The target was a nucleoside deaminase from Flavobacteriaceae.

Target sequence: MNLKNIYRHEKYMELAIEKAKNGRDSESGGAFGAVIVHNDEIIVEVYNQVAGKNDPTQHAELLAIQEACKKIGKNKLKECILYTSCEPCMMCLGACYWAKFKAIYYGASAEDAKENGYVYSNSYFDMNSDLRRGEFHLIQLMRNEALEVWK

Starting minibinder sequence: SARLALFAKTETDRQALGMVAFSIKEAVEDGDDEFGETLREWLEKKGASPEFAAAALLEFAVQMDEYRRSQ

In silico complex, binder last:
């Protein structure tokens, strides 16, 4: 892996967006993708499986955390970075709190998701977004490309 | 950083701010003397304003100098 750091983050975000497209195009998936990386090694690449697993909690981020725990153990998540095509909802952000990721890169914002019919809770939007994004090191990246998933 | 944020005048600049700030920190921690050219290229591709790009490159130079003096 010889890419400079800024381009590495874009590479991994591109993968998360590609997983979102795979989920969008799958009968069992949803239009949301996530990738977890540890020390520049991809640990998990998944998409939303709410429909396929008939489980409203099977968001891409939560599934990614669960799969990463199986592969490398829960104690290494704090050394990982999460890349997700869309800003985590209240549930997934709660899971991210316990994972303690070094950073979370997201493509489409929660506001973008709302404009596309994916409406987060009122309590989520009542939170101060600057404090929320600062606490979890939420960094937006490749927003326009992420939005293309829903077109 | 708060300093760099003052120069984010366009929506493109504001969208780039978090990525730029974090990538500068990473490059400094890695001792990557050549990151400035990478940052310039990336900002140009993104269409960042010249003022924001100049501020970002200066911020990298300042943080790298501080890092070197702390060694």
């Amino acid at each position: 892996m010889n890419l400079k750091n800024i381009y590495r983050h874009e590479k991994y975000m591109e993968l998360a967006i590609e997983k979102a497209k795979n989920g969008r195009d799958s009968e069992s998936g949803g239009a949301f993708g996530a990738v977890i990386v540890h020390n520049d090694e991809i640990i998990v690449e998944v998409y939303n499986q709410v429909a396929g697993k008939n489980d409203p909690t099977q968001h891409a981020e939560l599934l990614a955390i669960q799969e990463a725990c199986k592969k490398i153990g829960k104690n290494k998540l704090k050394e990982c970075i999460l890349y997700t095509s869309c800003e985590p909802c209240m549930m997934c952000l709660g899971a991210c709190y316990w994972a303690k990721f070094k950073a979370i890169y997201y493509g489409a914002s929660a506001e973008d998701a709302k404009e596309n019919g994916y409406v987060y809770s009122n309590s989520y939007f009542d939170m101060n977004s600057d404090l929320r994004r600062g606490e979890f090191h939420l960094i937006q990246l490749m927003r326009n490309e992420a939005l293309e998933v829903w077109k | 950083s708060a300093r760099l944020a003052l120069f984010a005048k366009t929506e493109t600049d504001r969208q780039a701010l978090g990525m730029v700030a974090f990538s500068i920190k990473e490059a400094v921690e890695d001792g990557d003397d050549e990151f400035g050219e990478t940052l310039r290229e990336w900002l140009e591709k993104k269409g960042a304003s010249p003022e924001f790009a100049a501020a970002a490159l200066l911020e990298f130079a300042v943080q790298m100098d501080e890092y070197r003096r702390s060694q």

All structures and binding effects described here were computed predictions, not measurements.

## Mutant 1: Ala48Val

After Ala48Val, the binder showed about the same predicted affinity as the starting design, which remained the current lead. Neither alanine nor valine made steady contact with the target from this loop position.

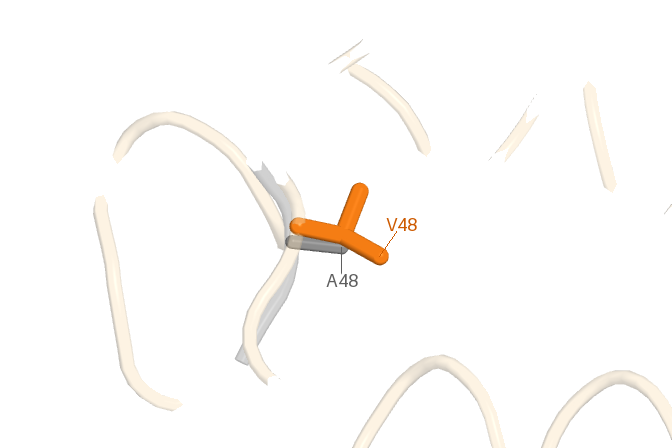
Ala48Val, with the old side chain gray and the new one orange; target residues, blue in close-ups, are too distant to be drawn here. Only one of the repeated predictions is pictured each time, with dashes for its possible hydrogen bonds; the text counts only contacts that most of the models share.

## Mutant 2: Glu34Asp and Met64Phe

The Glu34Asp/Met64Phe mutant was predicted to bind more strongly and became the current lead. In a binder loop, Glu34 had only grazed target Lys4, whereas the shorter Asp34 formed a salt bridge with it. Position 64, in helix 4, made no steady target contact before or after. The new charge pair may explain the gain, but neither substitution was tried alone.

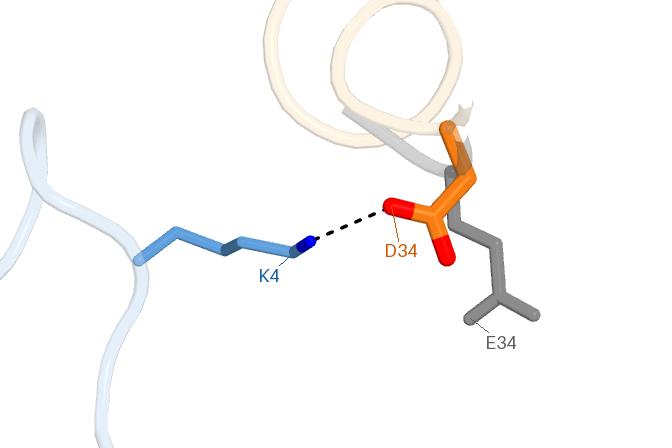
Glu34Asp beside target Lys4.

## Mutant 3: Gln15Glu

Modelling estimated that Gln15Glu left binding essentially unchanged, so it was not kept. In binder helix 2, Gln15 had brushed target Gln140 and Arg143, and Glu15 formed a salt bridge with Arg143. Pairing charges costs them some of their contact with water, which may have offset the attraction.

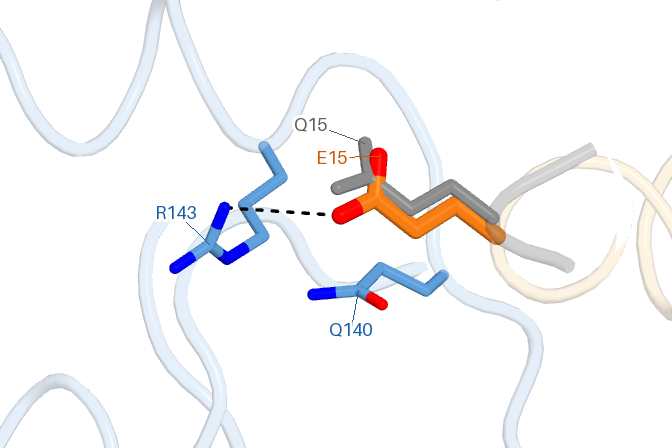
Gln15Glu with target Gln140 and Arg143.

## Mutant 4: Glu51Ser

When Glu51Ser was introduced, the predicted verdict was no appreciable change, and the current lead stood. Neither residue at this helix 4 position had a steady partner on the target.

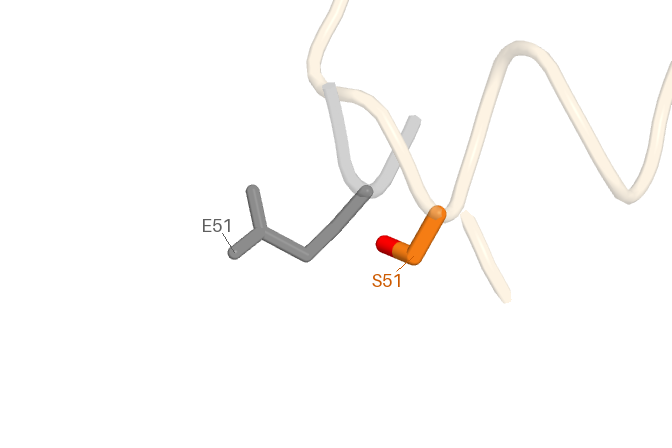
Glu51Ser, with no target residue near enough to draw.

## Mutant 5: Gln15Glu and Met19Ala

After Gln15Glu and Met19Ala, the binder gained predicted affinity and became the current lead. Glu15 again paired with target Arg143. Further along helix 2, Met19 had rested against target Ile6, His9, Tyr105, Ile139 and Leu141, while Ala19 only skimmed Ile6, Ile139, Gln140 and Leu141. Elsewhere, binder Phe35 gained contact with target Asn5, and binder Asp32 lost its salt bridge to target Lys4.

Because Gln15Glu alone had been neutral, Met19Ala made the difference, by itself or in concert with Glu15. The smaller side chain may have let the helix settle more comfortably: a residue with many contacts is not necessarily the best fit.

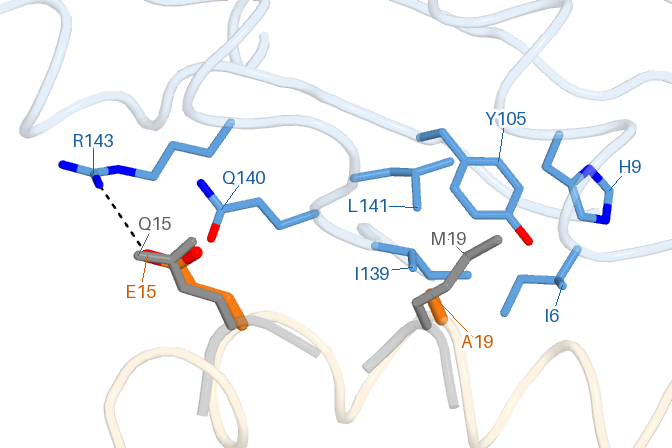
Met19Ala and Gln15Glu with target Ile6, His9, Tyr105, Ile139, Gln140, Leu141 and Arg143.

## Mutant 6: Glu26Met

The Glu26Met mutant was a far weaker predicted binder than the current lead. From helix 2, Glu26 had formed a salt bridge with target Arg8 and had both leaned on and hydrogen-bonded to target His9. Met26 merely brushed target Asn5 and Lys102. Losing the carboxylate and its polar interactions probably caused the drop.

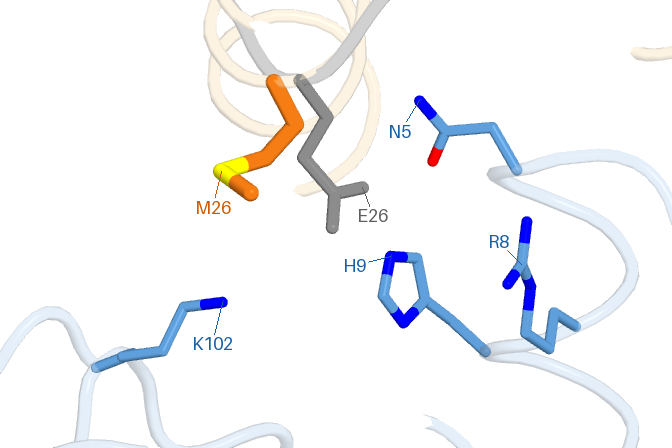
Glu26Met with target Asn5, Arg8, His9 and Lys102.

## Mutant 7: Ala19Asp and Phe22Ala

Modelling estimated that Ala19Asp with Phe22Ala greatly diminished binding. The mutant could not be placed reliably on the target, so its contacts were unknown. In the current lead, Phe22 of helix 2 lay against target Ala103 and Ile139, and Ala19 sat near target Ile6, Ile139 and Leu141. Putting a charge beside these hydrophobic residues, removing the aromatic ring, or both could have been responsible.

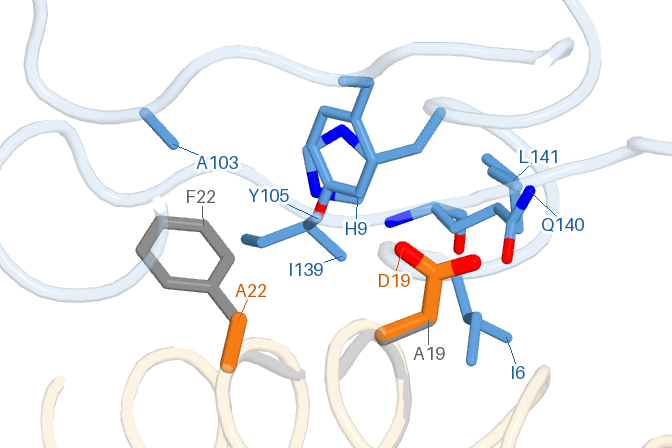
Phe22Ala and Ala19Asp, laid onto the earlier design's pose, with target residues including Ile6, Ala103, Ile139 and Leu141.

## Mutant 8: Ser23Leu and Lys45His

When Ser23Leu and Lys45His were introduced, the prediction was impaired binding. In helix 2, Leu23 kept serine's backbone hydrogen bond to target Asn5 and its contact with Ile6, and added packing against Asn5. In helix 3, His45 lost lysine's light contact with target Tyr7.

Binder Asp32 and Asp34 regained salt bridges to target Lys4, and binder Phe35 reached target Ile6, but binder Thr38 no longer rested on target Tyr7. The bulkier leucine may have shifted the fit, although the contacts did not single out either substitution.

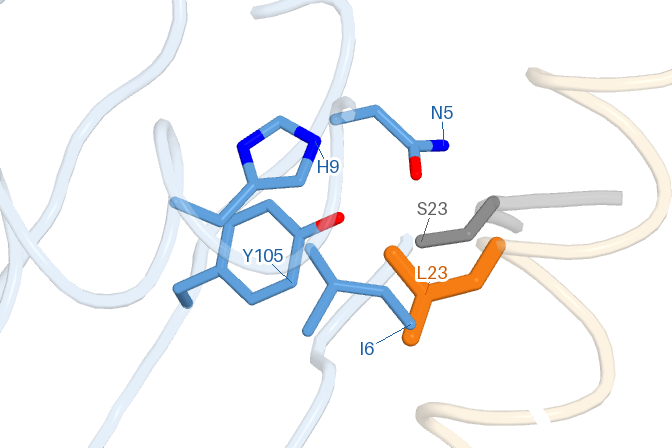
Ser23Leu with target Asn5, Ile6, His9 and Tyr105.

## Mutant 9: Thr38Asn and Glu41Ile

After Thr38Asn and Glu41Ile, both in helix 3, the binder lost predicted affinity relative to the current lead. Thr38 had nestled against target Lys4 and Tyr7, which Asn38 scarcely reached. Position 41 grazed target Tyr7 with either side chain. Looser packing at position 38 was thus a plausible cause, though it was not isolated.

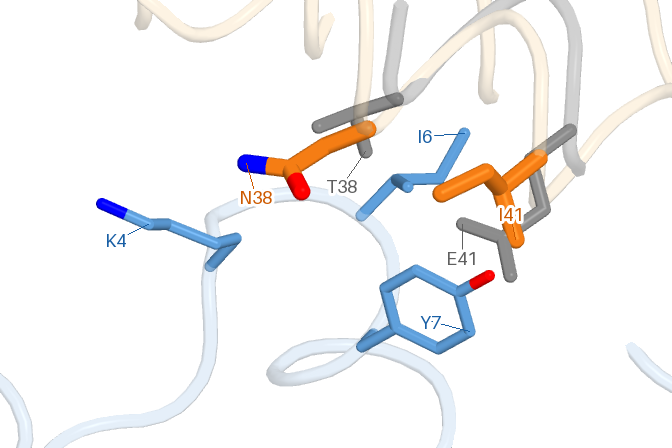
Thr38Asn and Glu41Ile with target Lys4, Ile6 and Tyr7.

## Mutant 10: Ser23Asn and Thr38Asp

The Ser23Asn/Thr38Asp mutant was predicted to bind far more weakly than the current lead. Asn23 stayed against target Ile6 and hydrogen-bonded to its backbone and to target Tyr105, but the bond to target Asn5 disappeared. Asp38 made only glancing contact with target Lys4 and Tyr7, forming no salt bridge despite its charge. The new hydrogen bonds apparently did not repay what was lost.

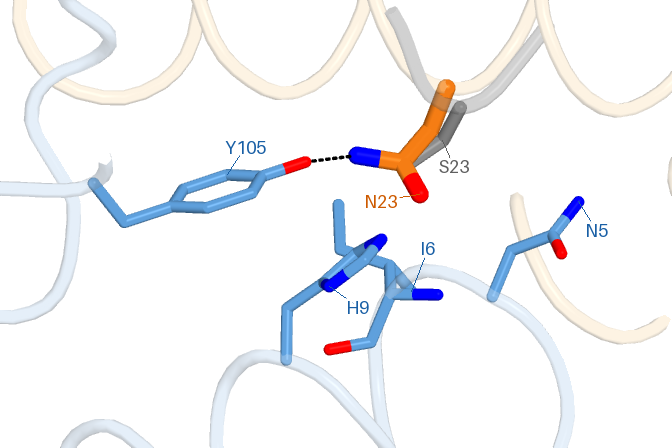
Ser23Asn with target Asn5, Ile6, His9 and Tyr105.

## Mutant 11: Glu26Asn

Modelling estimated that Glu26Asn sharply diminished binding. The salt bridge to target Arg8 and the hydrogen bond to target His9 gave way to faint contacts with Asn5 and His9. Since polar asparagine and nonpolar methionine both fared badly, this position seemed to need glutamate's charge, perhaps together with its reach.

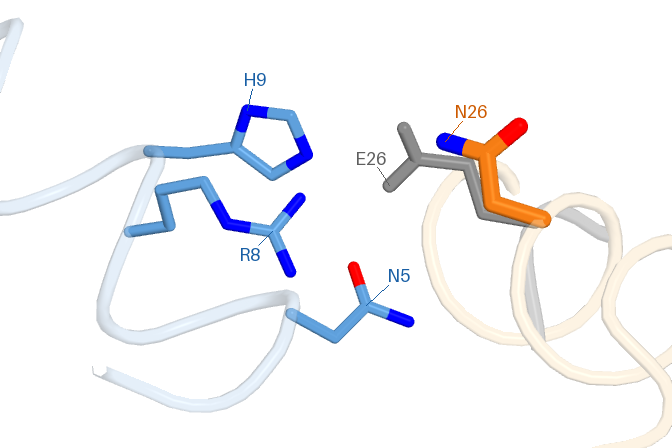
Glu26Asn with target Asn5, Arg8 and His9.

## Mutant 12: Ser23Ile and Thr38Asp

With Ser23Ile and Thr38Asp introduced, the computed verdict was severe impairment. No dependable binding arrangement emerged, leaving the new contacts unknown. Branched isoleucine may have crowded the spot where Ser23 met target Asn5 and Ile6. However, this mutant shared Thr38Asp with mutant 10, so that substitution could account for both large losses.

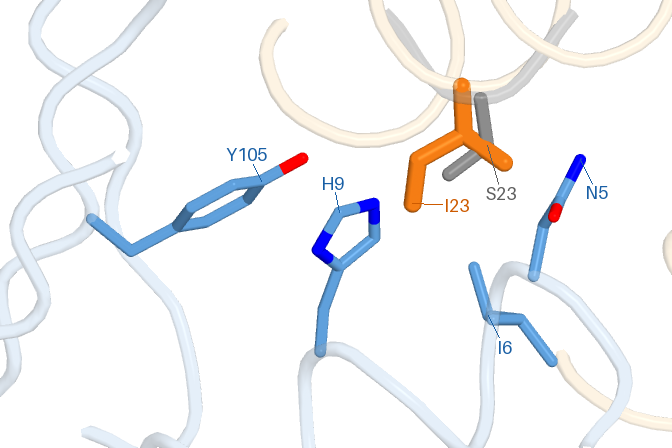
Ser23Ile with target Asn5, Ile6, His9 and Tyr105.

## Mutant 13: Glu11Met and Phe35Tyr

After Glu11Met and Phe35Tyr, predicted affinity fell far below that of the current lead. Glu11 in helix 2 had formed a salt bridge with target Arg143, and Phe35 in helix 3 had pressed against target Asn5. Neither replacement held a steady contact.

Binder Glu15 also left target Arg143 to lie against Gln140 and Leu141 and hydrogen-bond to the Met142 backbone, while binder Ser23 lost its hold on target Asn5 and Ile6. This suggested that the whole binder had shifted, through either substitution or both.

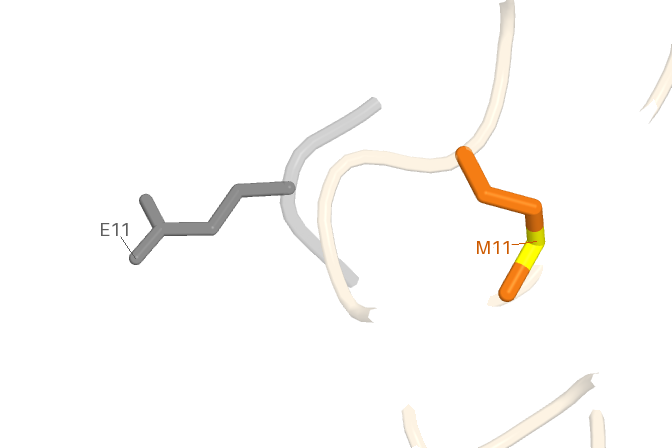
Glu11Met, with the old binder laid onto the new pose and no target residue near enough to draw.

## Mutant 14: Trp42Val

The Trp42Val mutant was a much weaker predicted binder than the current lead, and its placement on the target was uncertain. From helix 3, Trp42 had covered target Ile6, Tyr7 and Glu10 and hydrogen-bonded to Glu10. Valine offers neither the broad ring nor its hydrogen-bond donor, so the substitution likely removed an anchor.

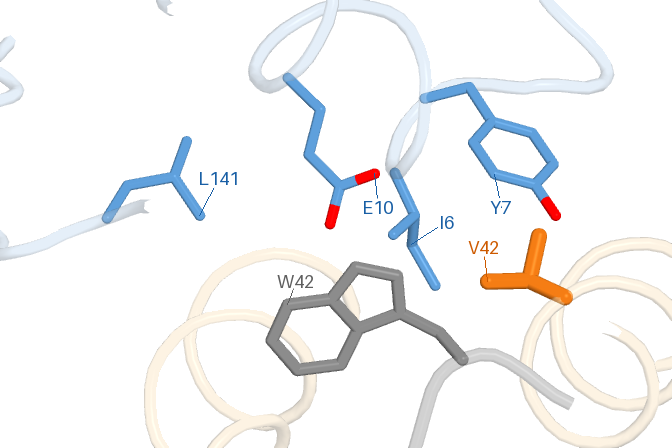
Trp42Val with target Ile6, Tyr7, Glu10 and Leu141.

## Mutant 15: Phe60Tyr

Modelling estimated that Phe60Tyr boosted binding, and this mutant became the current lead. Neither ring made steady target contact from helix 4, but binder Asp32 recovered its salt bridge to target Lys4. The effect was presumably indirect; the contacts did not show how it arose.

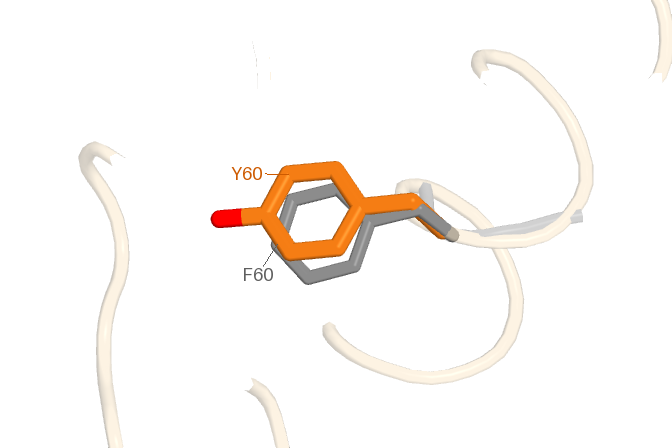
Phe60Tyr, with no target residue near enough to draw.

## Mutant 16: Gly18Arg and Glu26Lys

When Gly18Arg and Glu26Lys were introduced into helix 2, predicted binding was severely impaired, and no trustworthy complex emerged. In the current lead, Gly18 just reached target Ile139, while Glu26 lay against target Asn5 and His9 and hydrogen-bonded to the latter. Reversing the charge at position 26 was a likely cause given the earlier losses there, though the bulky arginine may have contributed.

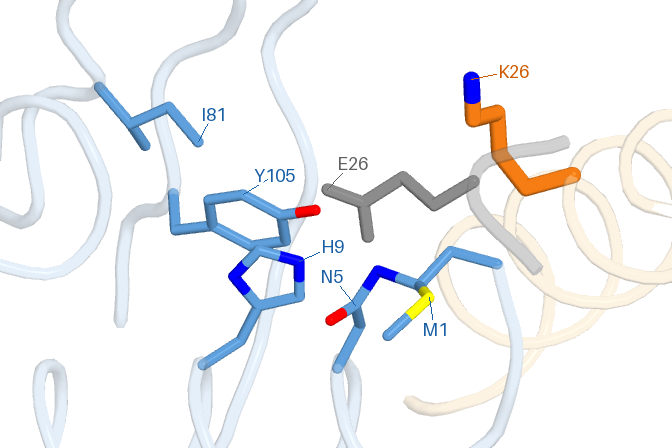
Glu26Lys with target Met1, Asn5, His9, Ile81 and Tyr105.

## Mutant 17: Phe22Ile and Glu41Val

After Phe22Ile and Glu41Val, the binder showed lower predicted affinity than the current lead. Ile22 retained phenylalanine's contact with target Ile139 but lost Ala103, and binder Phe35 came away from target Asn5. Val41, like glutamate, only brushed target Tyr7. Reduced hydrophobic coverage at position 22 may explain the loss, but the two effects were not separated.

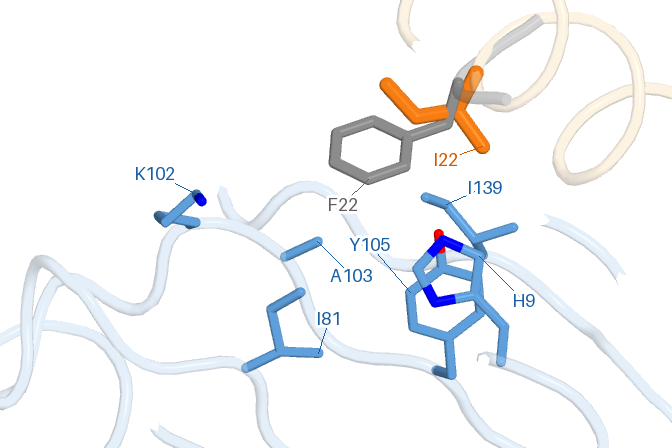
Phe22Ile with target residues including Ala103, Tyr105 and Ile139.

## The final design

The best design was mutant 15, which carried Gln15Glu, Met19Ala, Glu34Asp, Phe60Tyr and Met64Phe. It was predicted to bind far better than the starting design, and its interface was modelled with confidence.

Final sequence: SARLALFAKTETDREALGAVAFSIKEAVEDGDDDFGETLREWLEKKGASPEFAAAALLEYAVQFDEYRRSQ

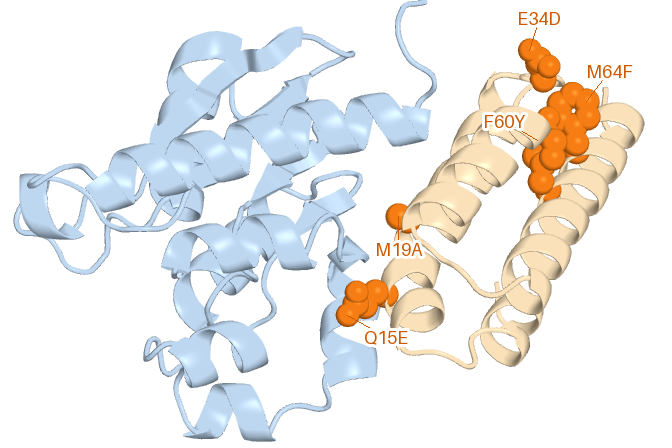
The final complex, with the target pale blue, the binder pale orange and the side chains that differ from the start shown as orange spheres.

## What this target wants

The predictions favored a binder whose helices 2 and 3 gripped the target from Lys4 to Glu10 and covered its hydrophobic patch at Ala103 and Ile139. The clearest needs were a large aromatic hydrogen-bond donor, Trp42, against target Ile6, Tyr7 and Glu10, and a long acidic side chain, Glu26, beside target His9. Paired substitutions also supported small residues at binder positions 19 and 23, phenylalanine at 22 and 35, and threonine at 38 against target Lys4 and Tyr7.

Around this core, binder Glu15, Asp32 and Lys46 formed salt bridges with target Arg143, Lys4 and Glu10, respectively, although adding a bridge did not guarantee a predicted gain. Away from the interface, tyrosine was favored over phenylalanine at binder position 60.

The predictions argued most directly against shrinking Trp42 or removing the charge of Glu26. With less certainty about individual causes, they also disfavored enlarging Ser23, trimming Phe22, placing a charge at binder position 19, and exchanging Thr38 for asparagine or aspartate.